Nanobody variants against an NHP2-like protein 1 homolog

The starting design is a 123-residue nanobody that takes no reliable position on its target, a eukaryotic NHP2-like protein 1 homolog. All structures and binding effects here are computed estimates that await experimental testing.

Target sequence: MADSSNNEKAKPLADSKLTLTILDLIQQSNNLGQLKKGANECTKAVSRSTAEFVVLAADAEPLEILLHIPLLCEDKNIPYVFVSSKSELGRACDVSRPVVACAVTVDDKSQLKSQITNVKDSLDRLWIV

Starting nanobody: DVQLVESGGGLVQPGGSLRLSCAASGRTSSIYAMGWFRQAPGKEREFIGAIILSSGDTYYALSEKGRFTISRDNSKNTLYLQMNSLRPEDTAVYYCAALADLDGGSGLVEVYWGQGTLVTVSS

The predicted pose of the binder on its target:
């Protein structure tokens, strides 16, 4: 049986390969000041449409503390994805605590523009049924 | 810390209406979202909907065919749940929840729960 991070409401869930790509991009985005960390800041970024995409942790307890974010993302047409571990997400965000949500922010002059676009394309494919 | 007190629960007939209130006190400036949950005996807690305090936007996870409406007092201290066309399956303890970031957005989210208010829908 999968660990406690396999909540059926935590969809879409990135596979191992996509997770590594996402976590690396999150770390680079943080280094360039293009990252909002935490559920509060992520919620603000999505509400203001300043988020390129959102990453959520599937092992948040209770997961319901995050569920407004997917609904808001769907309303704002912003891609989102779950990764399995809030501890790993926290490390990518360069904080000493677990992180349950973060958002990579819009910056038209970013050196990461192509990498962000590639991740967003991958996330869009997760939504194609 | 944030304290939440629900009120307005009670016995109501099918087809009736009820408005629940949730008064928030304490460190309310740290709250960024508030919402309603419910839990029927022997069932998992169910998300009803929430409001984002910065935008006033509401959203609902449970499709009740527009029967439930979340609103907030202009003072930002009281959250409401208007429930219409109630059915026996709406019988549950209704909980107010507040989502706060007491750590300045560093990734930890505190969830504060009220004590709950019982709604019984029965003839």
């Amino acid at each position: 049986m999968a660990d406690s991070s396999n909540n059926e409401k935590a969809k879409p869930l990135a596979d191992s390969k996509l997770t590594l790509t996402i976590l690396d991009l999150i770390q680079q985005s943080n280094n360039l000041g293009q990252l909002k960390k935490g559920a509060n800041e992520c919620t603000k970024a999505v509400s203001r449409s300043t988020a390129e995409f959102v990453v959520l942790a599937a092992d948040a307890e209770p997961l319901e503390i995050l569920l407004h974010i997917p609904l808001l993302c769907e309303d704002k047409n912003i891609p989102y994805v779950f990764v399995s571990s809030k501890s790993e997400l926290g490390r990518a965000c360069d904080v000493s605590r677990p992180v349950v949500a973060c958002a990579v922010t819009v910056d038209d002059k970013s050196q990461l523009k192509s990498q962000i676009t590639n991740v967003k394309d991958s996330l869009d494919r997760l939504w194609i049924v | 810390d944030v304290q939440l007190v629900e009120s307005g629960g009670g016995l109501v007939q099918p087809g009736g209406s009820l408005r629940l209130s949730c008064a928030a006190s304490g460190r309310t400036s740290s709250i960024y979202a508030m919402g309603w949950f419910r839990q029927a005996p022997g069932k998992e807690r169910e998300f009803i909907g929430a409001i984002i305090l910065s935008s006033g936007d509401t959203y609902y996870a449970l499709s009740e065919k527009g029967r439930f409406t979340i609103s907030r007092d202009n003072s930002k201290n009281t959250l409401y749940l208007q429930m219409n066309s109630l059915r026996p399956e709406d019988t549950a303890v209704y909980y107010c929840a507040a989502l706060a970031d007491l750590d300045g957005g560093s990734g930890l989210v505190e969830v504060y729960w009220g004590q709950g208010t019982l709604v019984t829908v029965s003839s």

Numbering runs sequentially along each chain and follows no antibody scheme. Each candidate makes one replacement in the running best, the most favored nanobody up to that point.

Leu108→Gly removes a CDR3 side chain whose contacts cannot be assigned without a dependable pose. The predicted interface is more stable, and the replacement is kept. Gly108 only grazes target Arg97 and Pro98, so the benefit may come from shedding bulk or letting the loop bend more freely.

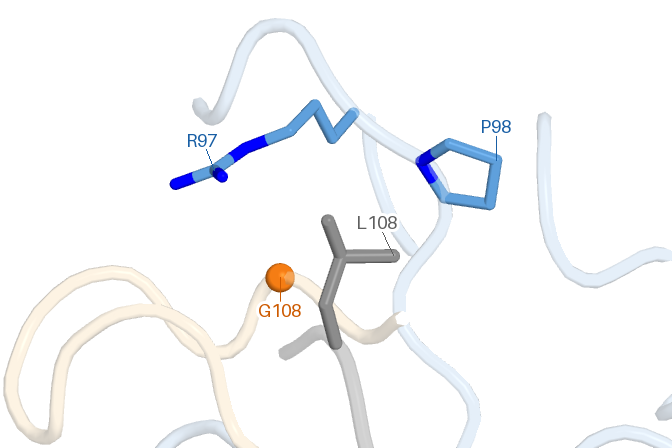
Leu108→Gly beside target Arg97 and Pro98, with the old residue gray, the new one orange and the target's residues blue. Each close-up shows one of several predicted models, with close polar atoms joined by dashes; the discussion ignores those that don't recur across predictions.

Asp103→Ser removes a charge from a CDR3 position with no lasting target contact. The computed binding call is a loss. Ser103 brushes target Arg97 and the nanobody shifts, gaining packing on target Thr43, Ile65 and Leu71 but giving up contacts with Pro62, His68 and the Glu64 backbone. The aspartate may help indirectly, by shaping the loop.

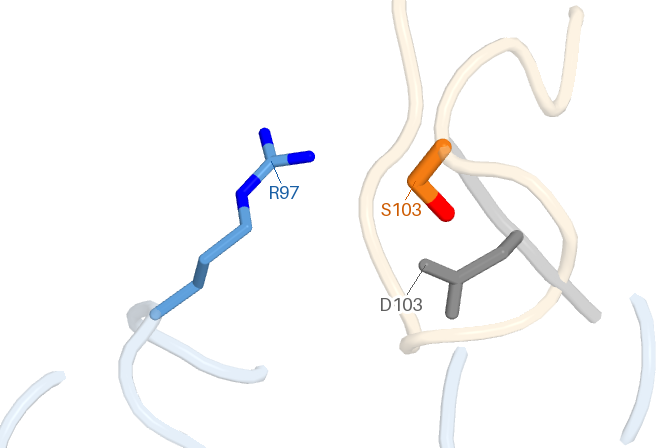
Asp103→Ser, shown with target Arg97.

Gly107→Ala adds a methyl group where CDR3 lightly meets target Lys37, Gly38, Pro98 and Val99. The candidate is predicted to bind more loosely than the running best. Ala107 rests against target Val95, but binder Asp101 loses its hydrogen bond to the target's Asn40 backbone, and binder Leu102 leaves target Arg97. Even a small side chain seems to displace its neighbors.

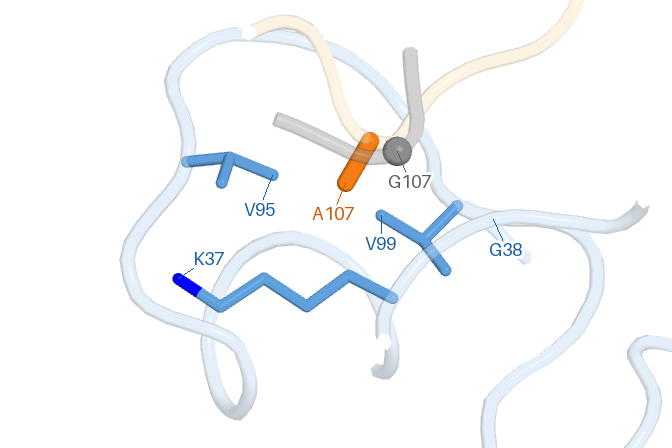
Gly107→Ala among target Lys37, Gly38, Val95 and Val99.

Ser106→Ile puts a branched hydrocarbon in place of a CDR3 serine that hydrogen-bonds to target Arg97. The modelled interface is less stable. Ile106 lies against target Val95 instead, and the pose moves: binder Tyr32 leaves target His68, and binder Tyr59 loses its bonds to the target backbone at Glu64 and Ile65. The added hydrophobic contact apparently cannot repay these losses.

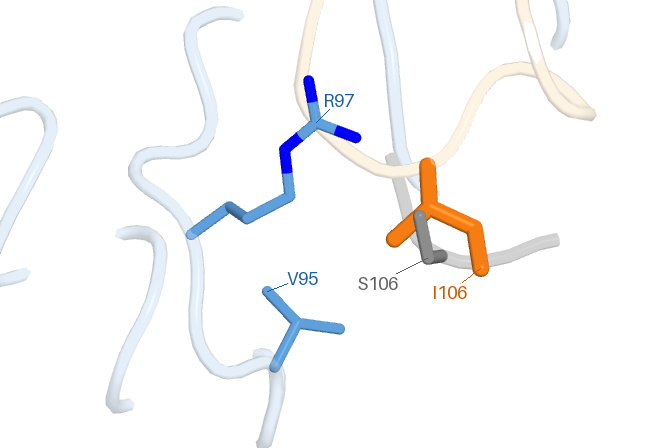
Ser106→Ile with target Val95 and Arg97.

Ile52→Leu moves the branch point of a CDR2 side chain that leans on target His68. The predicted effect on binding is a loss. Leu52 reaches target Thr43 as well as His68, yet binder Tyr32 parts from His68 and binder Tyr59 loses its bonds to the target backbone. Isoleucine's shape probably accommodates these tyrosines better.

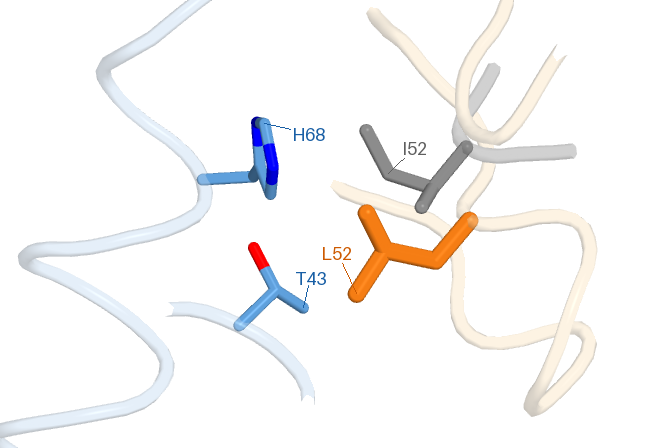
Ile52→Leu next to target Thr43 and His68.

Leu53→Trp enlarges a CDR2 residue that has no consistent contact with the target. The candidate is expected to bind more tightly and becomes the running best. Trp53 makes no consistent contact either. Elsewhere, binder Glu110 gains a salt bridge to target Arg97, while binder Tyr32 comes away from target His68. The salt bridge may contribute, but the contacts do not show how tryptophan promotes it.

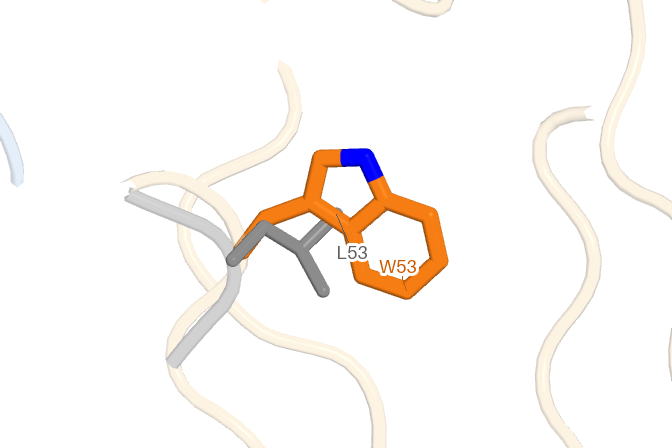
Leu53→Trp, with no target residue near enough to draw.

Tyr32→Phe removes the hydroxyl from a CDR1 residue that hydrogen-bonds to target Thr43 and nestles against Ala39, Asn40, Thr43 and Ile69. The interface is predicted to be far less stable. Phe32 retains only the Ala39 and Asn40 contacts. Binder Phe37 and Leu99 separate from target Ile65 and Leu66 respectively, and the salt bridge to target Arg97 disappears. The hydroxyl likely anchors the ring and steadies the wider interface.

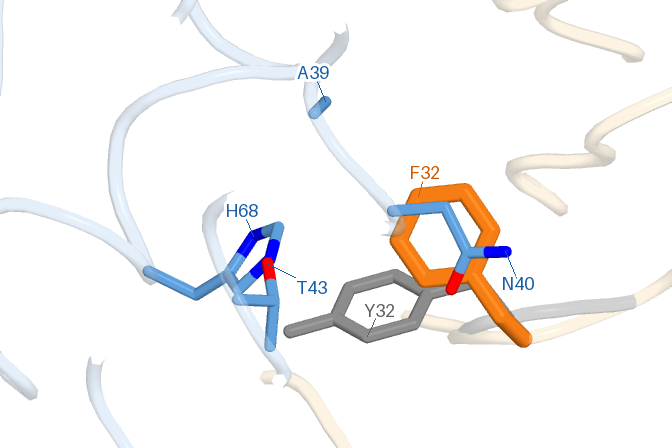
Tyr32→Phe with target Ala39, Asn40, Thr43 and His68, the old binder overlaid on the new pose.

Leu99→Asp introduces a charge where CDR3 presses against target Ile65 and Leu66. The computed binding call is a large loss. Asp99 keeps only the Ile65 contact, and binder Tyr32 loses its packing against target Thr43. A carboxylate probably pays heavily for shedding water beside this hydrophobic patch.

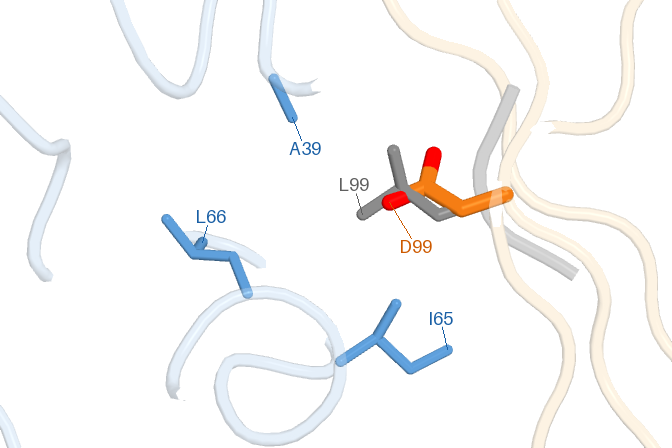
Leu99→Asp beside target Ala39, Ile65 and Leu66.

Asp101→Asn neutralizes a CDR3 residue that hydrogen-bonds to target Asn40 and to the backbone of Ala39 and Asn40. The result is modelled as a much looser binder. Asn101 merely skims Asn40, and new packing and a hydrogen bond between binder Tyr32 and target His68 do not compensate. Target Ala39 and Asn40 begin a helix, where exposed backbone NH groups favor a negative partner, so the carboxylate likely serves as a helix cap.

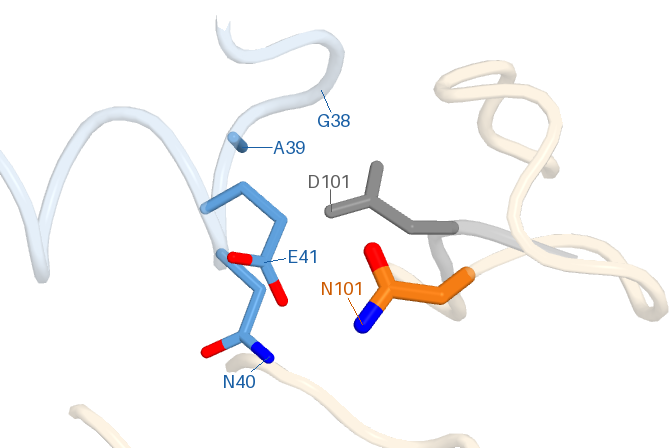
Asp101→Asn with target Gly38, Ala39, Asn40 and Glu41.

Ser30→Asn lengthens a CDR1 residue in glancing contact with target Asn40. The predicted interface is more stable, and Asn30 joins Gly108 and Trp53 in the running best. It hydrogen-bonds to target Asn40 through its own backbone, which suggests that the new side chain helps by adjusting the loop's conformation.

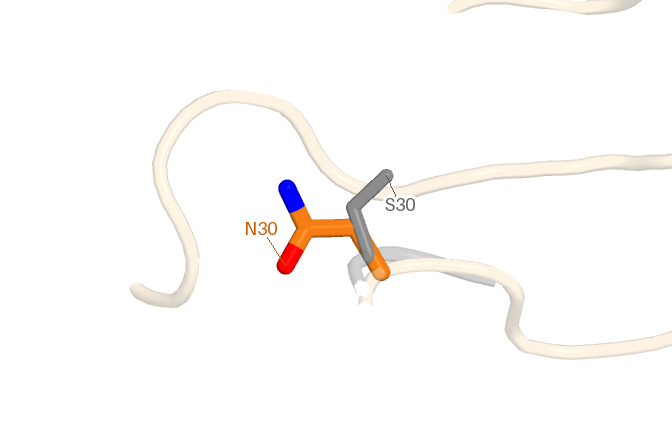
Ser30→Asn in close-up, with no target residue drawn.

Leu99→Asn places a neutral amide at the CDR3 position that covers target Ile65 and Leu66. The call is a large loss in predicted binding. Like aspartate, asparagine holds on to Ile65 alone. Charge therefore cannot explain both results, and the likelier common cause is the loss of leucine's hydrophobic surface.

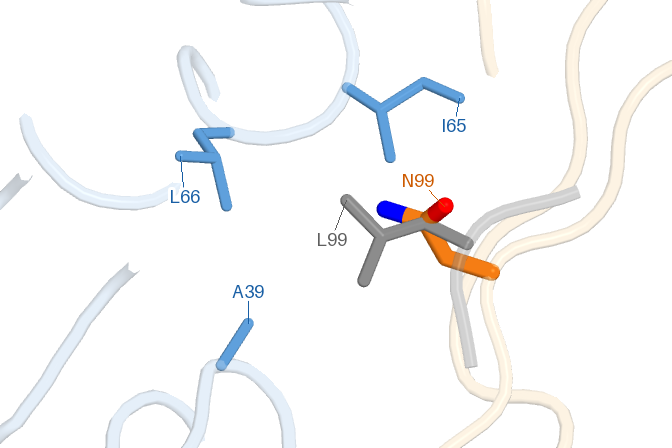
Leu99→Asn near target Ala39, Ile65 and Leu66.

Asp101→Tyr swaps in an aromatic ring for the aspartate, which now fits against target Gly38, Ala39 and Asn40 while keeping its hydrogen bonds. The candidate is expected to bind far more loosely. No trustworthy pose emerges, so its contacts are unknown. Tyrosine, like asparagine, lacks the charge that seems to suit this helix end, and its bulk may add crowding.

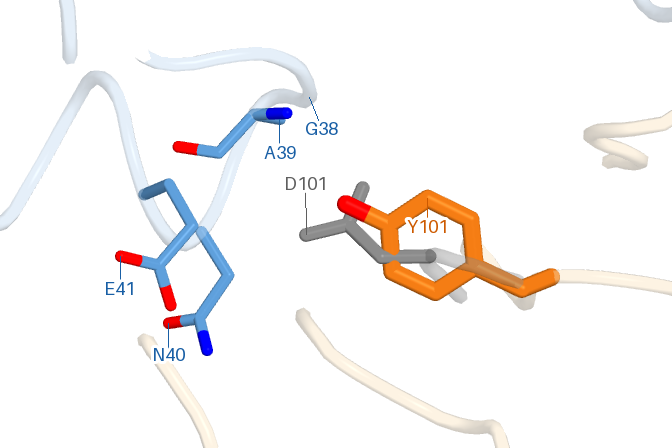
Asp101→Tyr with target Gly38, Ala39, Asn40 and Glu41.

Gly104→His adds a side chain at a CDR3 position without a persistent target contact. The modelled interface is about as stable as before, and glycine stays. His104 also finds no steady partner, so it presumably faces solvent.

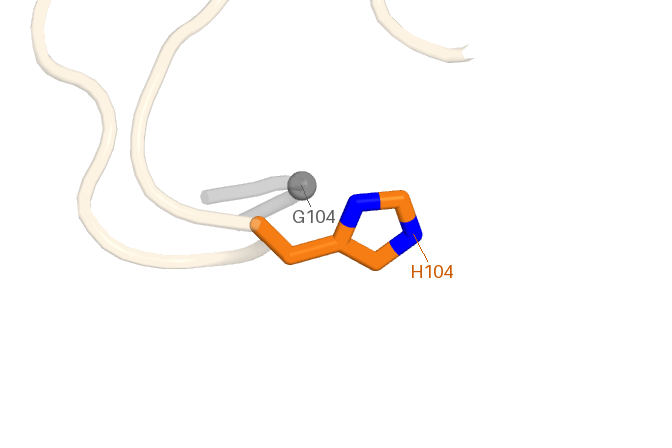
Gly104→His, with no target residue within drawing range.

Tyr59→Asn shortens a CDR2 residue that lies against target Ile65 and His68 and hydrogen-bonds to the backbone of Glu64 and Ile65. The computed binding call is a loss. Asn59 makes only faint contact with target Glu64 and His68. Although it can form hydrogen bonds, it seems too short to reach that backbone, and it has no ring to pack.

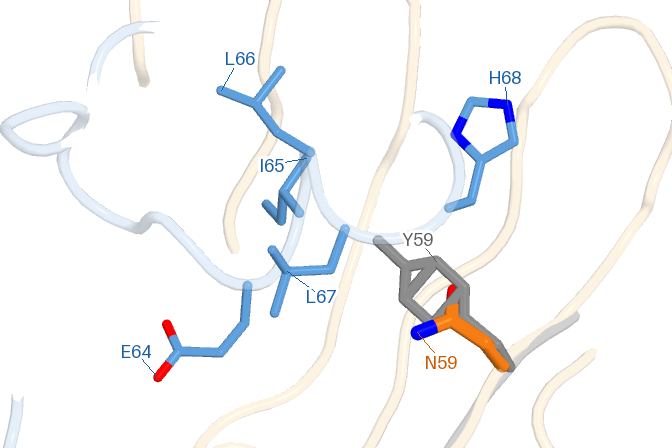
Tyr59→Asn alongside target Glu64 through His68.

Tyr32→Phe is tried with Asn30 now in the binder, where the tyrosine contacts target Ala39, Asn40 and Ile69 and hydrogen-bonds to Thr43. The prediction is a much looser binder than the running best. Phe32 keeps only Ala39 and Asn40, and the pose shifts. Binder Leu99 leaves target Leu66, while binder Asp101 loses its bonds to the target backbone and approaches the like-charged target Glu41. Again, the hydroxyl appears to hold the interface in register.

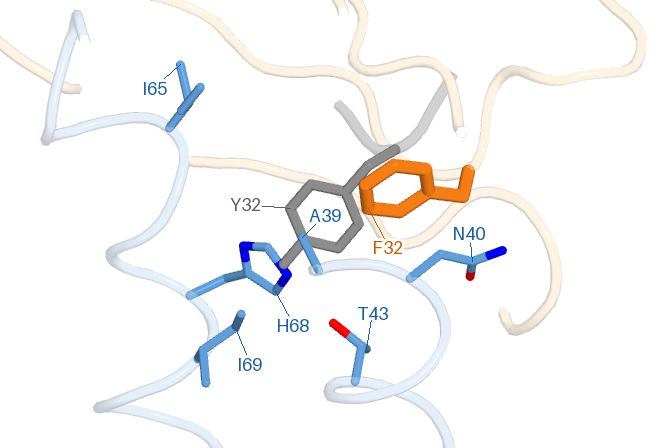
Tyr32→Phe among target Ala39, Asn40, Thr43, Ile65, His68 and Ile69.

The best design overall carries Leu108→Gly, Leu53→Trp and Ser30→Asn. It is predicted to bind far better than the start, with a confidently modelled interface.

Final nanobody: DVQLVESGGGLVQPGGSLRLSCAASGRTSNIYAMGWFRQAPGKEREFIGAIIWSSGDTYYALSEKGRFTISRDNSKNTLYLQMNSLRPEDTAVYYCAALADLDGGSGGVEVYWGQGTLVTVSS

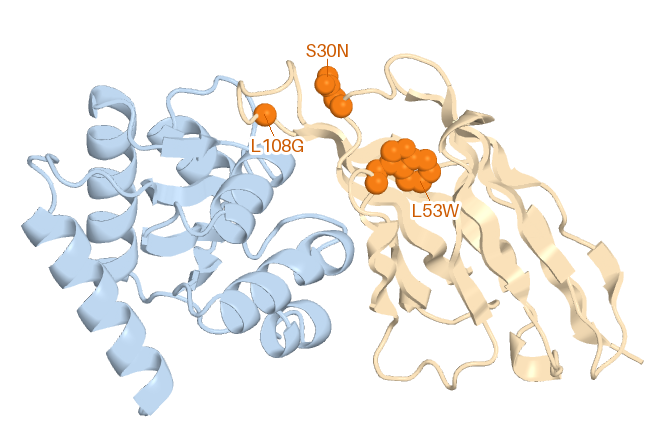
The final complex, with the target pale blue, the nanobody pale orange and the side chains that differ from the start as orange spheres.

The predictions favor three binder anchors above all: a carboxylate at 101 for the helix beginning at target Ala39 and Asn40, a tyrosine at 32 whose hydroxyl reaches target Thr43, and a hydrophobic leucine at 99 over target Ile65 and Leu66. Binder Tyr59 and Ile52 support them around target His68. On the other side of the site, binder Leu102 and Glu110 engage target Arg97, and binder Val109 meets target Pro98 and Val100. Binder Phe37, Arg45, Phe47, Val111 and Trp113 cover the target stretch from Glu61 to Ile65. Neither of these last two groups is tested by replacement.

Around these contacts, the predictions favor glycine at binder positions 107 and 108, along with Ser106, Asp103, Trp53 and Asn30, several of which probably act through loop shape. They argue against neutralizing or enlarging Asp101, removing the Tyr32 hydroxyl, making position 99 polar or shortening Tyr59, and against extra hydrophobic contact that comes at the cost of established hydrogen bonds.